# An antibody Fv against an archaeal RPB9-like zinc ribbon

The starting design was an antibody Fv set against an archaeal protein containing a DNA-directed RNA polymerase II subunit RPB9-like zinc ribbon domain.

Target: MVTADLRYCPECGGVMVYDRNSKLYTCSSCGISMNMQQIIEYQEKLRSEKERVEREKRKKEEYLEWWLSSKK

Starting design: VH: DVQLVESGGGLVQPGGSRKLSCAASGFALSLYNMHWVRQAPEKGLEWVAYITRTGSIIYYADTVKGRFTISRDNPKNTLFLQMTSLRSEDTAMYYCARDGGDYYGPNTGLDVWGAGTTVTVSS VL: DIQLTQSPASLAVSLGQRVTISCRASESVTELGVSYLQWYQQKPGQPPKLLIYAGSNLHSGVPARFSGSGSGTDFSLNIHPVEEDDIAMYFCQQFFGGSSTFGGGTKLEIK

Structure prediction before any mutation:
């Protein structure tokens, strides 16, 4: 399944193959090529988006709990 | 509750156009790659198009290249398929489907599907 | 463009028996030990449901009587023991190299 030794494309989840000559990782599925810095920046953008979505979900859940408990 | 709901299907004449919508609820569309898959009556599944979570990479089946355009509006949690130059062989149930997986892990297949919307192309 | 050939096209078995469905790809769909091959179940009037991803990984909520095996060009879906609820169409799907295709499907019936 997922292994710690493999690097996965942050755009599509395909396995990335490294080329030492170009210093680029190329996705075997979608074909995108990135250097290590680009991968890190892309992953950070997606982590920030995931955190934003989880914050909004938690705020909605906390509001509902407050509303339901305050009716008593 | 994770859900995809397609809309915009119907009857259309050959050469016509139709824009399908797919509304996502229960999850953020911006975190997932998305596909359109169609199924002609009493036939198998045919992959149509793919768009990555940011929209930076798009692929089409050869049968629809140049005629169909996949797009997404992440703030509105909606995926689209613009169809033009429609032909009788485009008659099918059109599904949108979510491609699973995490942003640093492998793809996990099409784990959420809508119920579909029917496009019928007839003269 | 990778073609997937499923076999058999249909079969009927008794409850409790083992079913093996084959999917053969025209080119390898495995890279660095990761297979880009999925299996789906579709019942009449319903959208497909994911069973197996990446060749052999069971999707959450799918019964353990389903399993996937294979690599490269040759993949199998196994169902054992077969239950009444398994009457359906089964499709394999690949997503390798920027395009996707489905197999032609396999219809499973109970005798």
């Amino acid at each position: 399944m997922v292994t710690a030794d493999l690097r996965y494309c942050p755009e599509c989840g395909g396995v990335m193959v490294y080329d030492r000559n170009s210093k680029l990782y190329t996705c075997s599925s979608c074909g995108i090529s990135m250097n290590m810095q680009q991968i890190i920046e892309y992953q950070e953008k997606l982590r920030s988006e995931k955190e934003r979505v989880e914050r909004e979900k938690r705020k909605k859940e906390e509001y509902l709990e407050w509303w339901l408990s305050s009716k008593k | 509750d994770v859900q995809l709901v397609e809309s915009g299907g119907g009857l259309v004449q050959p050469g016509g156009s139709r824009k399908l919508s797919c509304a996502a609820s229960g999850f953020a569309l911006s975190l997932y790659n998305m596909h359109w898959v169609r199924q002609a009556p009493e036939k198998g599944l045919e992959w149509v198009a793919y768009i990555t979570r940011t929209g930076s990479i798009i692929y089409y089946a050869d049968t629809v290249k140049g005629r169909f355009t996949i797009s997404r509006d992440n703030p509105k949690n909606t995926l689209f398929l613009q169809m033009t130059s429609l032909r009788s062989e485009d008659t099918a149930m059109y599904y949108c489907a979510r491609d699973g997986g995490d942003y640093y892990g492998p793809n996990t297949g099409l784990d959420v599907w809508g119920a579909g919307t029917t496009v019928t192309v007839s003269s | 463009d990778i073609q997937l050939t499923q076999s058999p096209a249909s079969l009927a078995v008794s409850l409790g028996q083992r079913v093996t469905i084959s999917c053969r790809a025209s080119e390898s769909v495995t890279e660095l030990g990761v297979s880009y091959l999925q299996w789906y179940q579709q019942k009449p009037g319903q959208p497909p449901k994911l069973l197996i991803y990446a060749g052999s990984n069971l999707h959450s909520g799918v019964p353990a009587r389903f399993s996937g095996s294979g690599s490269g060009t040759d993949f199998s879906l196994n169902i054992h023991p077969v239950e009444e609820d398994d009457i359906a169409m089964y499709f394999c799907q690949q997503f390798f190299g920027g395009s996707s295709t489905f197999g032609g499907g396999t219809k499973l019936e109970i005798k």

All structures and binding outcomes here were computed rather than measured. Binder residues carry H: (heavy chain) or L: (light chain), target residues have no prefix, and numbering is sequential along each chain.

The heavy chain surrounded Glu11 with hydrogen bonds and lay along the target's helix, where H:Asp102 formed a salt bridge with Lys50. The light chain covered the loops around Val15 and Ser29.

## The central loops and the helix

The first mutant combined H:Asp99 to Tyr with L:Phe96 to Tyr. The aspartate had no persistent target contact, and the phenylalanine grazed Ser28. Under these replacements, the predicted interface became stronger, and both were kept. H:Tyr99 brushed Cys12 and Ser29, while L:Tyr96 brushed Ser28 and Ser29. Such faint contacts did not explain the gain or single out either replacement.

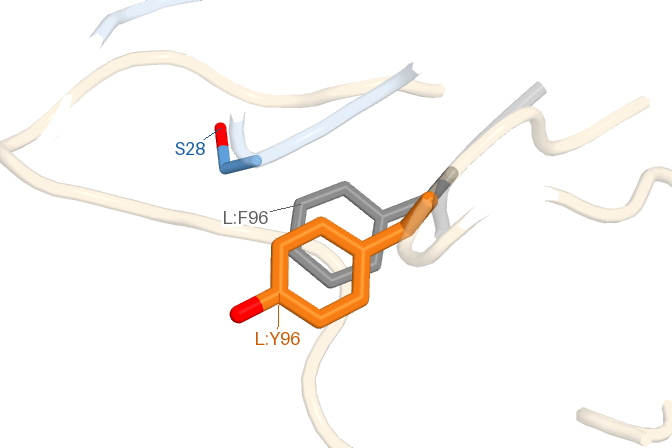
L:Phe96 to Tyr beside Ser28, with the old side chain gray, the new one orange and the target blue. Here and below, any dashes link polar atoms that lie close in one sampled model; the description keeps to bonds found in a majority of the models.

H:Tyr103 to Phe removed the hydroxyl from a ring resting on Leu46 and Lys50. All told, this mutant was predicted to bind about the same, and tyrosine stayed. Phenylalanine lay against Leu46 and Arg47, suggesting that the ring mattered more than its hydroxyl.

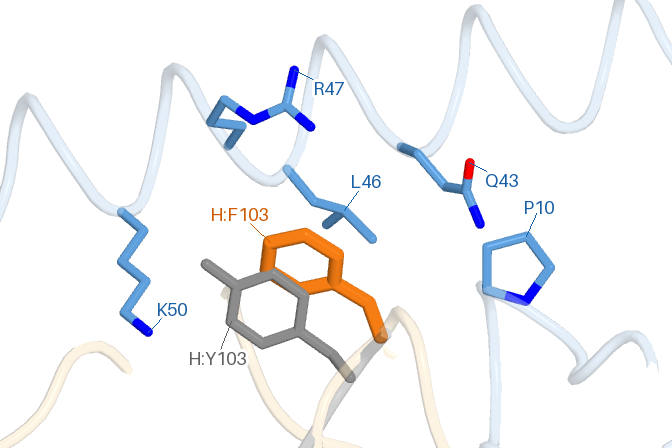
H:Tyr103 to Phe near Leu46, Arg47 and Lys50.

H:Thr54 to Asp changed a residue that only skimmed Glu11 and Tyr42 in the running best. The replacement was favorable for predicted binding and was carried forward. Aspartate formed a salt bridge with Lys45, and this charge pairing probably drove the gain, although neighboring contacts also shifted.

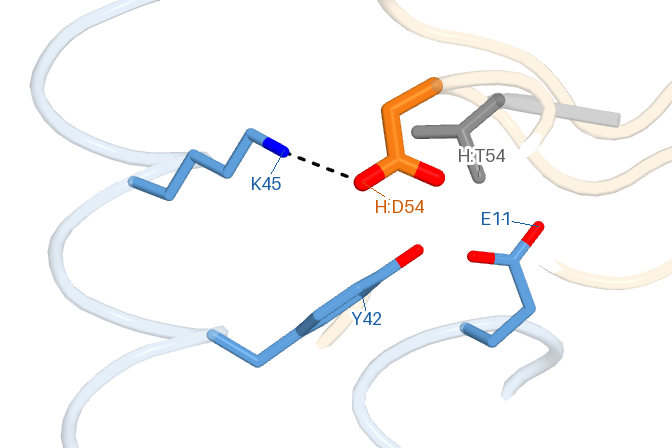
H:Thr54 to Asp with Glu11, Tyr42 and Lys45.

## The stretch from Pro10 to Val15

L:Val34 to Glu put a charge where valine had rested on Val15. It left modelled binding essentially alone and was not kept. Glutamate made no lasting contact, but L:Glu31 now touched Val15, perhaps compensating.

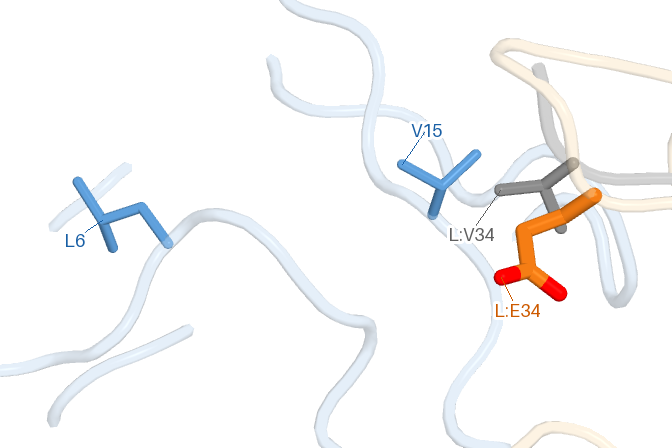
L:Val34 to Glu near Leu6 and Val15.

H:Thr52 to Leu came with H:Arg53 to Gly. Both old residues touched Glu11, and the arginine also met Leu46 and hydrogen-bonded to the backbone of Pro10 and Glu11. The computed effect was strongly unfavorable, and the pair was dropped. Leucine still met Glu11, but glycine hardly reached it, and H:Asn33 lost its hydrogen bond there. Losing the arginine side chain was a plausible cause, though it was not tested alone.

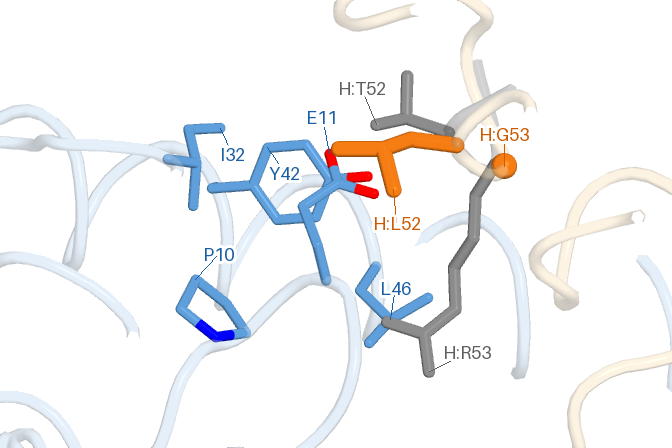
H:Thr52 to Leu and H:Arg53 to Gly around Pro10, Glu11 and Leu46.

H:Asn107 to Met altered a residue in faint contact with Cys12 and Gly13. Against the running best, this mutant won on predicted affinity and took its place. Methionine only brushed Cys12, Gly13 and Gly14, but H:Tyr99 gained a hydrogen bond to the Cys12 backbone. A less polar side chain may have helped CDR-H3 settle against this loop.

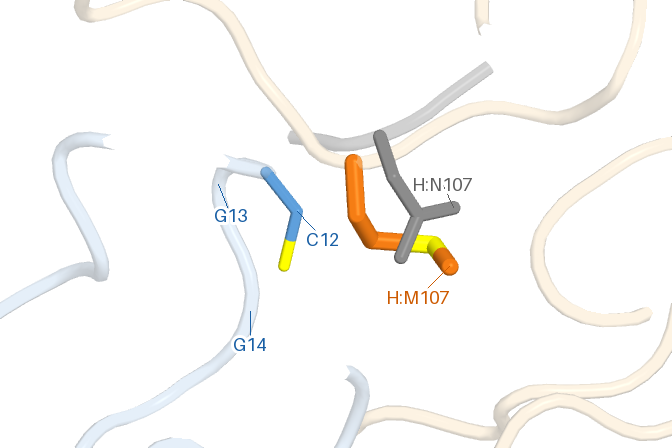
H:Asn107 to Met beside Cys12, Gly13 and Gly14.

## The Ser29 loop and CDR-H3

H:Ser30 to Asn was paired with L:Tyr36 to Arg. The serine hydrogen-bonded to Glu49, while the tyrosine covered Gly14, Ser28 and Ser29 and hydrogen-bonded to Ser28 and the Val15 backbone. With this pair, the modelled interface became much weaker, and neither was kept. Asparagine preserved the Glu49 bond, whereas arginine only touched Gly14 and bonded to Ser29. The Lys45 salt bridge also disappeared. The lost aromatic packing may have contributed, but the two effects were not separated.

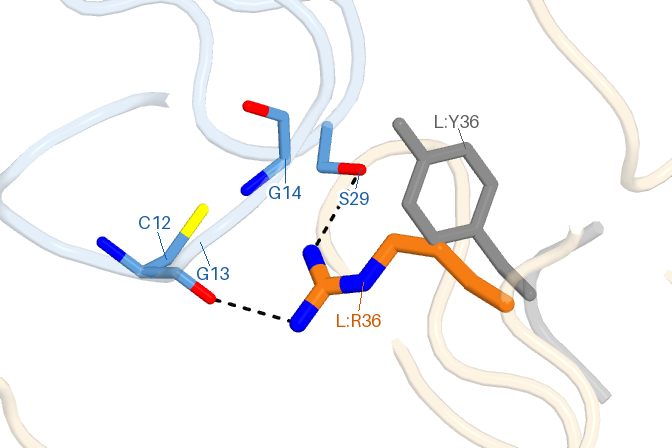
L:Tyr36 to Arg near Gly14 and Ser29, with the old binder laid onto the new pose.

H:Tyr99 to Asp accompanied L:Phe95 to Val. The tyrosine lay on Cys12 and bonded to its backbone. The phenylalanine lay on Cys30, with its own backbone bonded to Ser29. The pair was highly unfavorable for predicted binding and was discarded. No reliable pose emerged, so new contacts could not be read. Removing two central rings may have left these loops poorly supported.

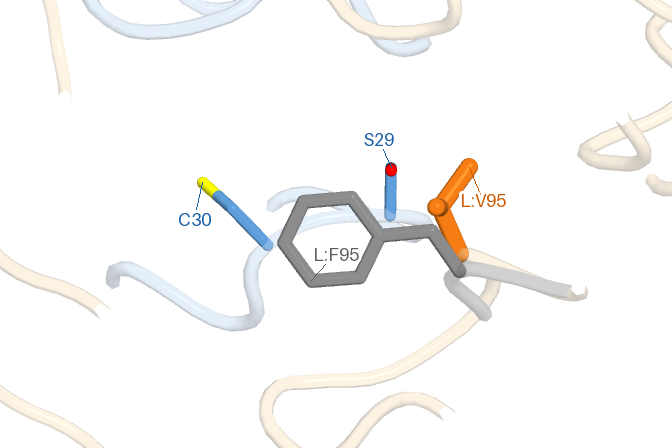
L:Phe95 to Val near Ser29 and Cys30, with the mutant laid onto the earlier pose.

Next came H:Tyr103 to His with H:Met107 to Ile. The tyrosine rested on Leu46 and Lys50, and the methionine skimmed Cys12 through Gly14. Together they left computed binding about where it was, so the running best stood. Histidine kept both helix contacts and isoleucine met Gly13, suggesting that another ring and another nonpolar side chain could serve.

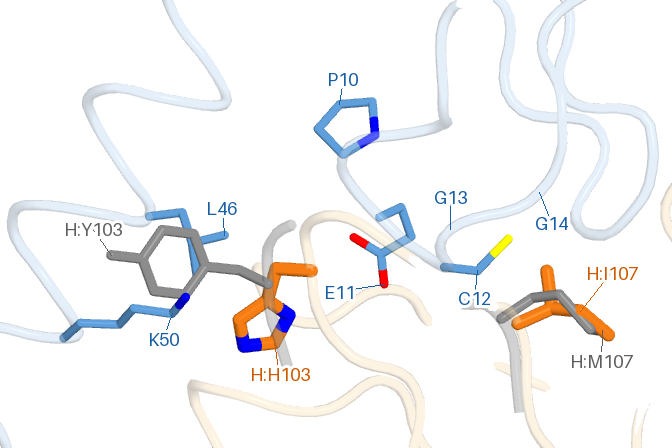
H:Tyr103 to His and H:Met107 to Ile with Gly13, Leu46 and Lys50.

L:Phe95 to Tyr added a hydroxyl to the ring lying against Cys30. The predicted effect on binding was unfavorable, and phenylalanine stayed. Tyrosine kept the backbone bond to Ser29 but lost the Cys30 packing, probably because the site accommodated the polar tip poorly.

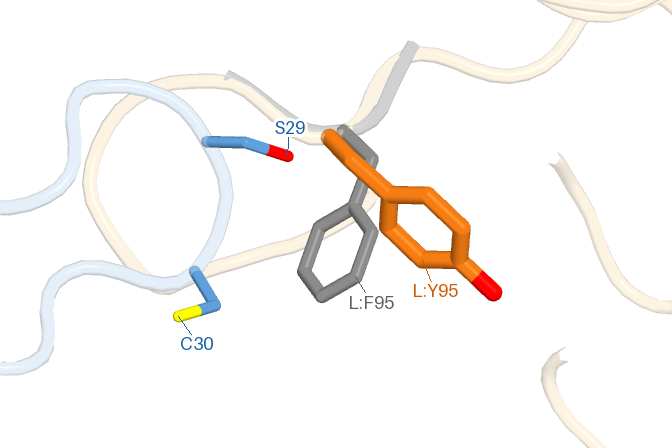
L:Phe95 to Tyr beside Ser29 and Cys30.

## The Leu6 patch and the surroundings of Glu11

H:Ile57 to Asn and L:Leu32 to Arg replaced nonpolar residues touching the target's Ile32 and Val15, respectively. This mutant beat the running best on predicted affinity, and both replacements were carried forward. Asparagine still met Ile32, arginine reached Leu6, and L:Glu31 picked up Val15. Broader coverage of this nonpolar patch may have helped, though neither replacement was tested alone.

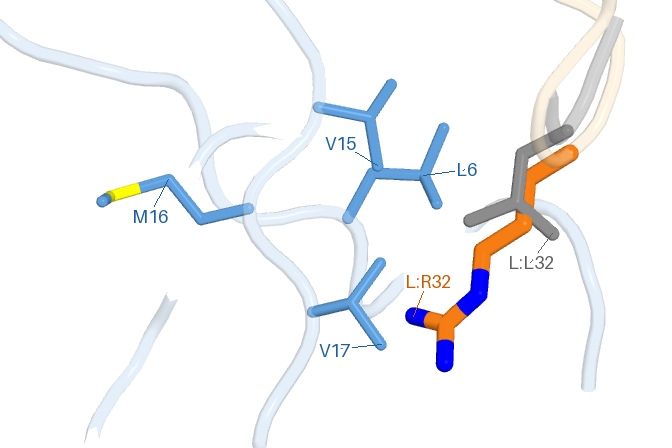
L:Leu32 to Arg near Leu6, Val15 and Val17.

H:Asp102 to Arg reversed the charge paired with Lys50, while L:Arg32 to Met changed the residue on Leu6. Under these replacements, the predicted interface became far weaker, and both were dropped. The complex had no dependable pose. Repulsion from Lys50 was a reasonable explanation, but a contribution from methionine could not be excluded.

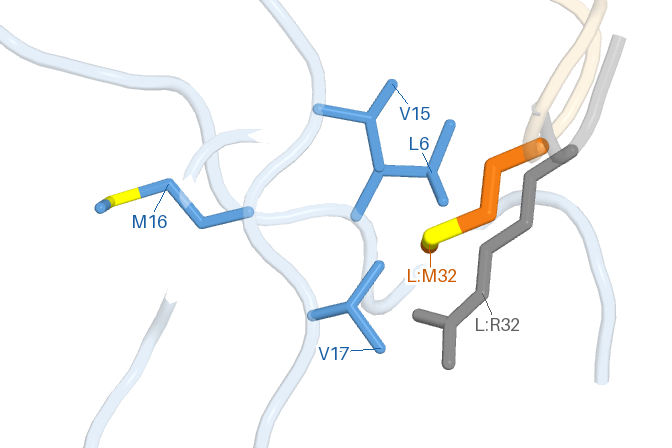
L:Arg32 to Met near Leu6, Val15 and Val17, with the mutant laid onto the earlier pose.

H:Tyr50 to Arg was combined with H:Arg53 to Phe. The tyrosine hydrogen-bonded to the Cys30 backbone, and the old arginine to the backbone of Pro10 and Glu11. Overall, the mutant was expected to bind much more weakly and was set aside. H:Arg50 still touched Cys30, and H:Phe53 lay against Tyr42, Lys45 and Leu46, but those hydrogen bonds were gone. Added helix packing apparently could not make up for them.

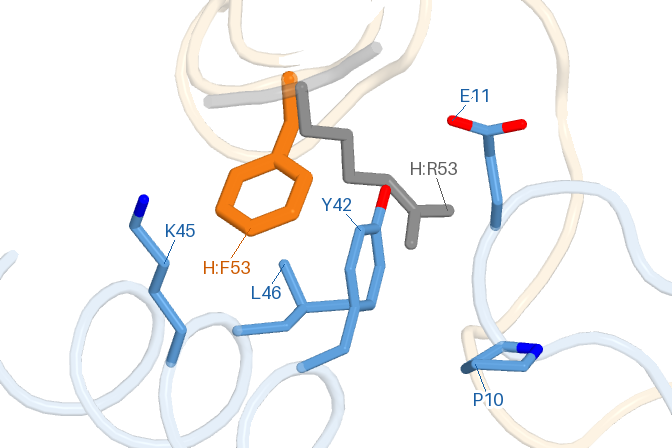
H:Arg53 to Phe among Pro10, Glu11, Tyr42, Lys45 and Leu46.

H:Asn33 to Met and H:Tyr59 to Lys replaced residues that hydrogen-bonded to Glu11 and the Gly31 backbone, respectively. The pair was favorable for modelled binding and was kept. Methionine rested against Glu11, while lysine only grazed Cys30 and Gly31. Elsewhere, H:Asp54 gained contact with Tyr42, and L:Arg32 with Val15 and Val17. Better packing may have outweighed the lost bonds, but neither replacement could be credited alone.

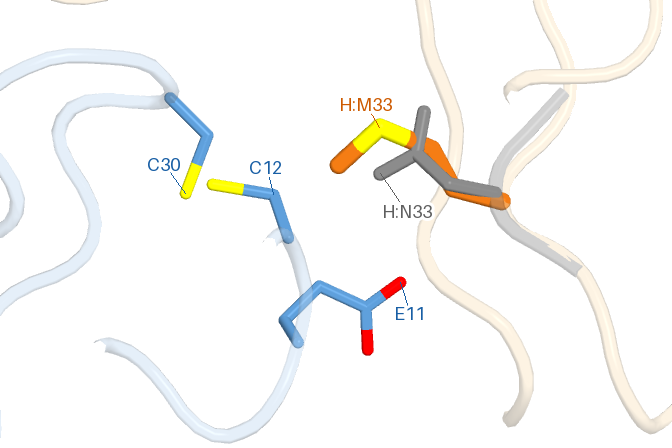
H:Asn33 to Met with Glu11, Cys12 and Cys30.

L:Arg32 to Glu reversed the charge of a side chain spanning Leu6, Val15 and Val17. It left predicted binding about the same, and arginine stayed. Glutamate touched only Val15, while H:Tyr104 gained a hydrogen bond to the Gln43 backbone. A positive charge therefore seemed unnecessary here.

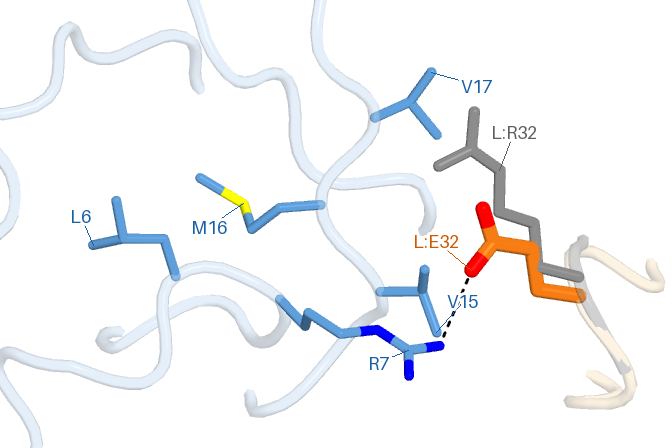
L:Arg32 to Glu near Leu6, Arg7, Val15 and Val17.

## The whole interface

The best design carried H:Met33, H:Asp54, H:Asn57, H:Lys59, H:Tyr99, H:Met107, L:Arg32 and L:Tyr96. Its predicted binding was far better than that of the starting design, and its interface was modelled with confidence.

Final design: VH: DVQLVESGGGLVQPGGSRKLSCAASGFALSLYMMHWVRQAPEKGLEWVAYITRDGSNIKYADTVKGRFTISRDNPKNTLFLQMTSLRSEDTAMYYCARYGGDYYGPMTGLDVWGAGTTVTVSS VL: DIQLTQSPASLAVSLGQRVTISCRASESVTERGVSYLQWYQQKPGQPPKLLIYAGSNLHSGVPARFSGSGSGTDFSLNIHPVEEDDIAMYFCQQFYGGSSTFGGGTKLEIK

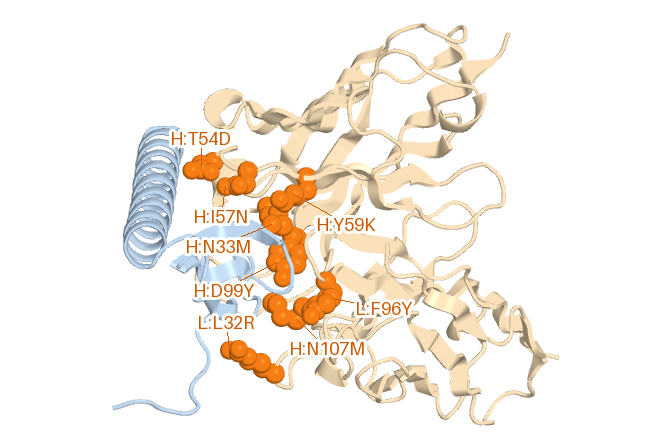
The final complex, with the target pale blue, the binder pale orange and side chains that differ from the start as orange spheres.

Along the helix, the predictions favored acidic residues at H:54 and H:102, facing Lys45 and Lys50, and accepted each ring tried at H:103. At the loops, they favored side chains able to hydrogen-bond to the target's backbone: H:Arg53 and tyrosines at H:50, H:99 and L:36. They also preferred phenylalanine at L:95 against Cys30 and a nonpolar residue at H:107 near Gly13. L:32 and L:34 tolerated changes of charge.

The changes to avoid were a hydroxyl on the L:95 ring and, judging only from paired replacements, loss of H:Arg53, removal of the central aromatic rings, and a positive charge opposite Lys50.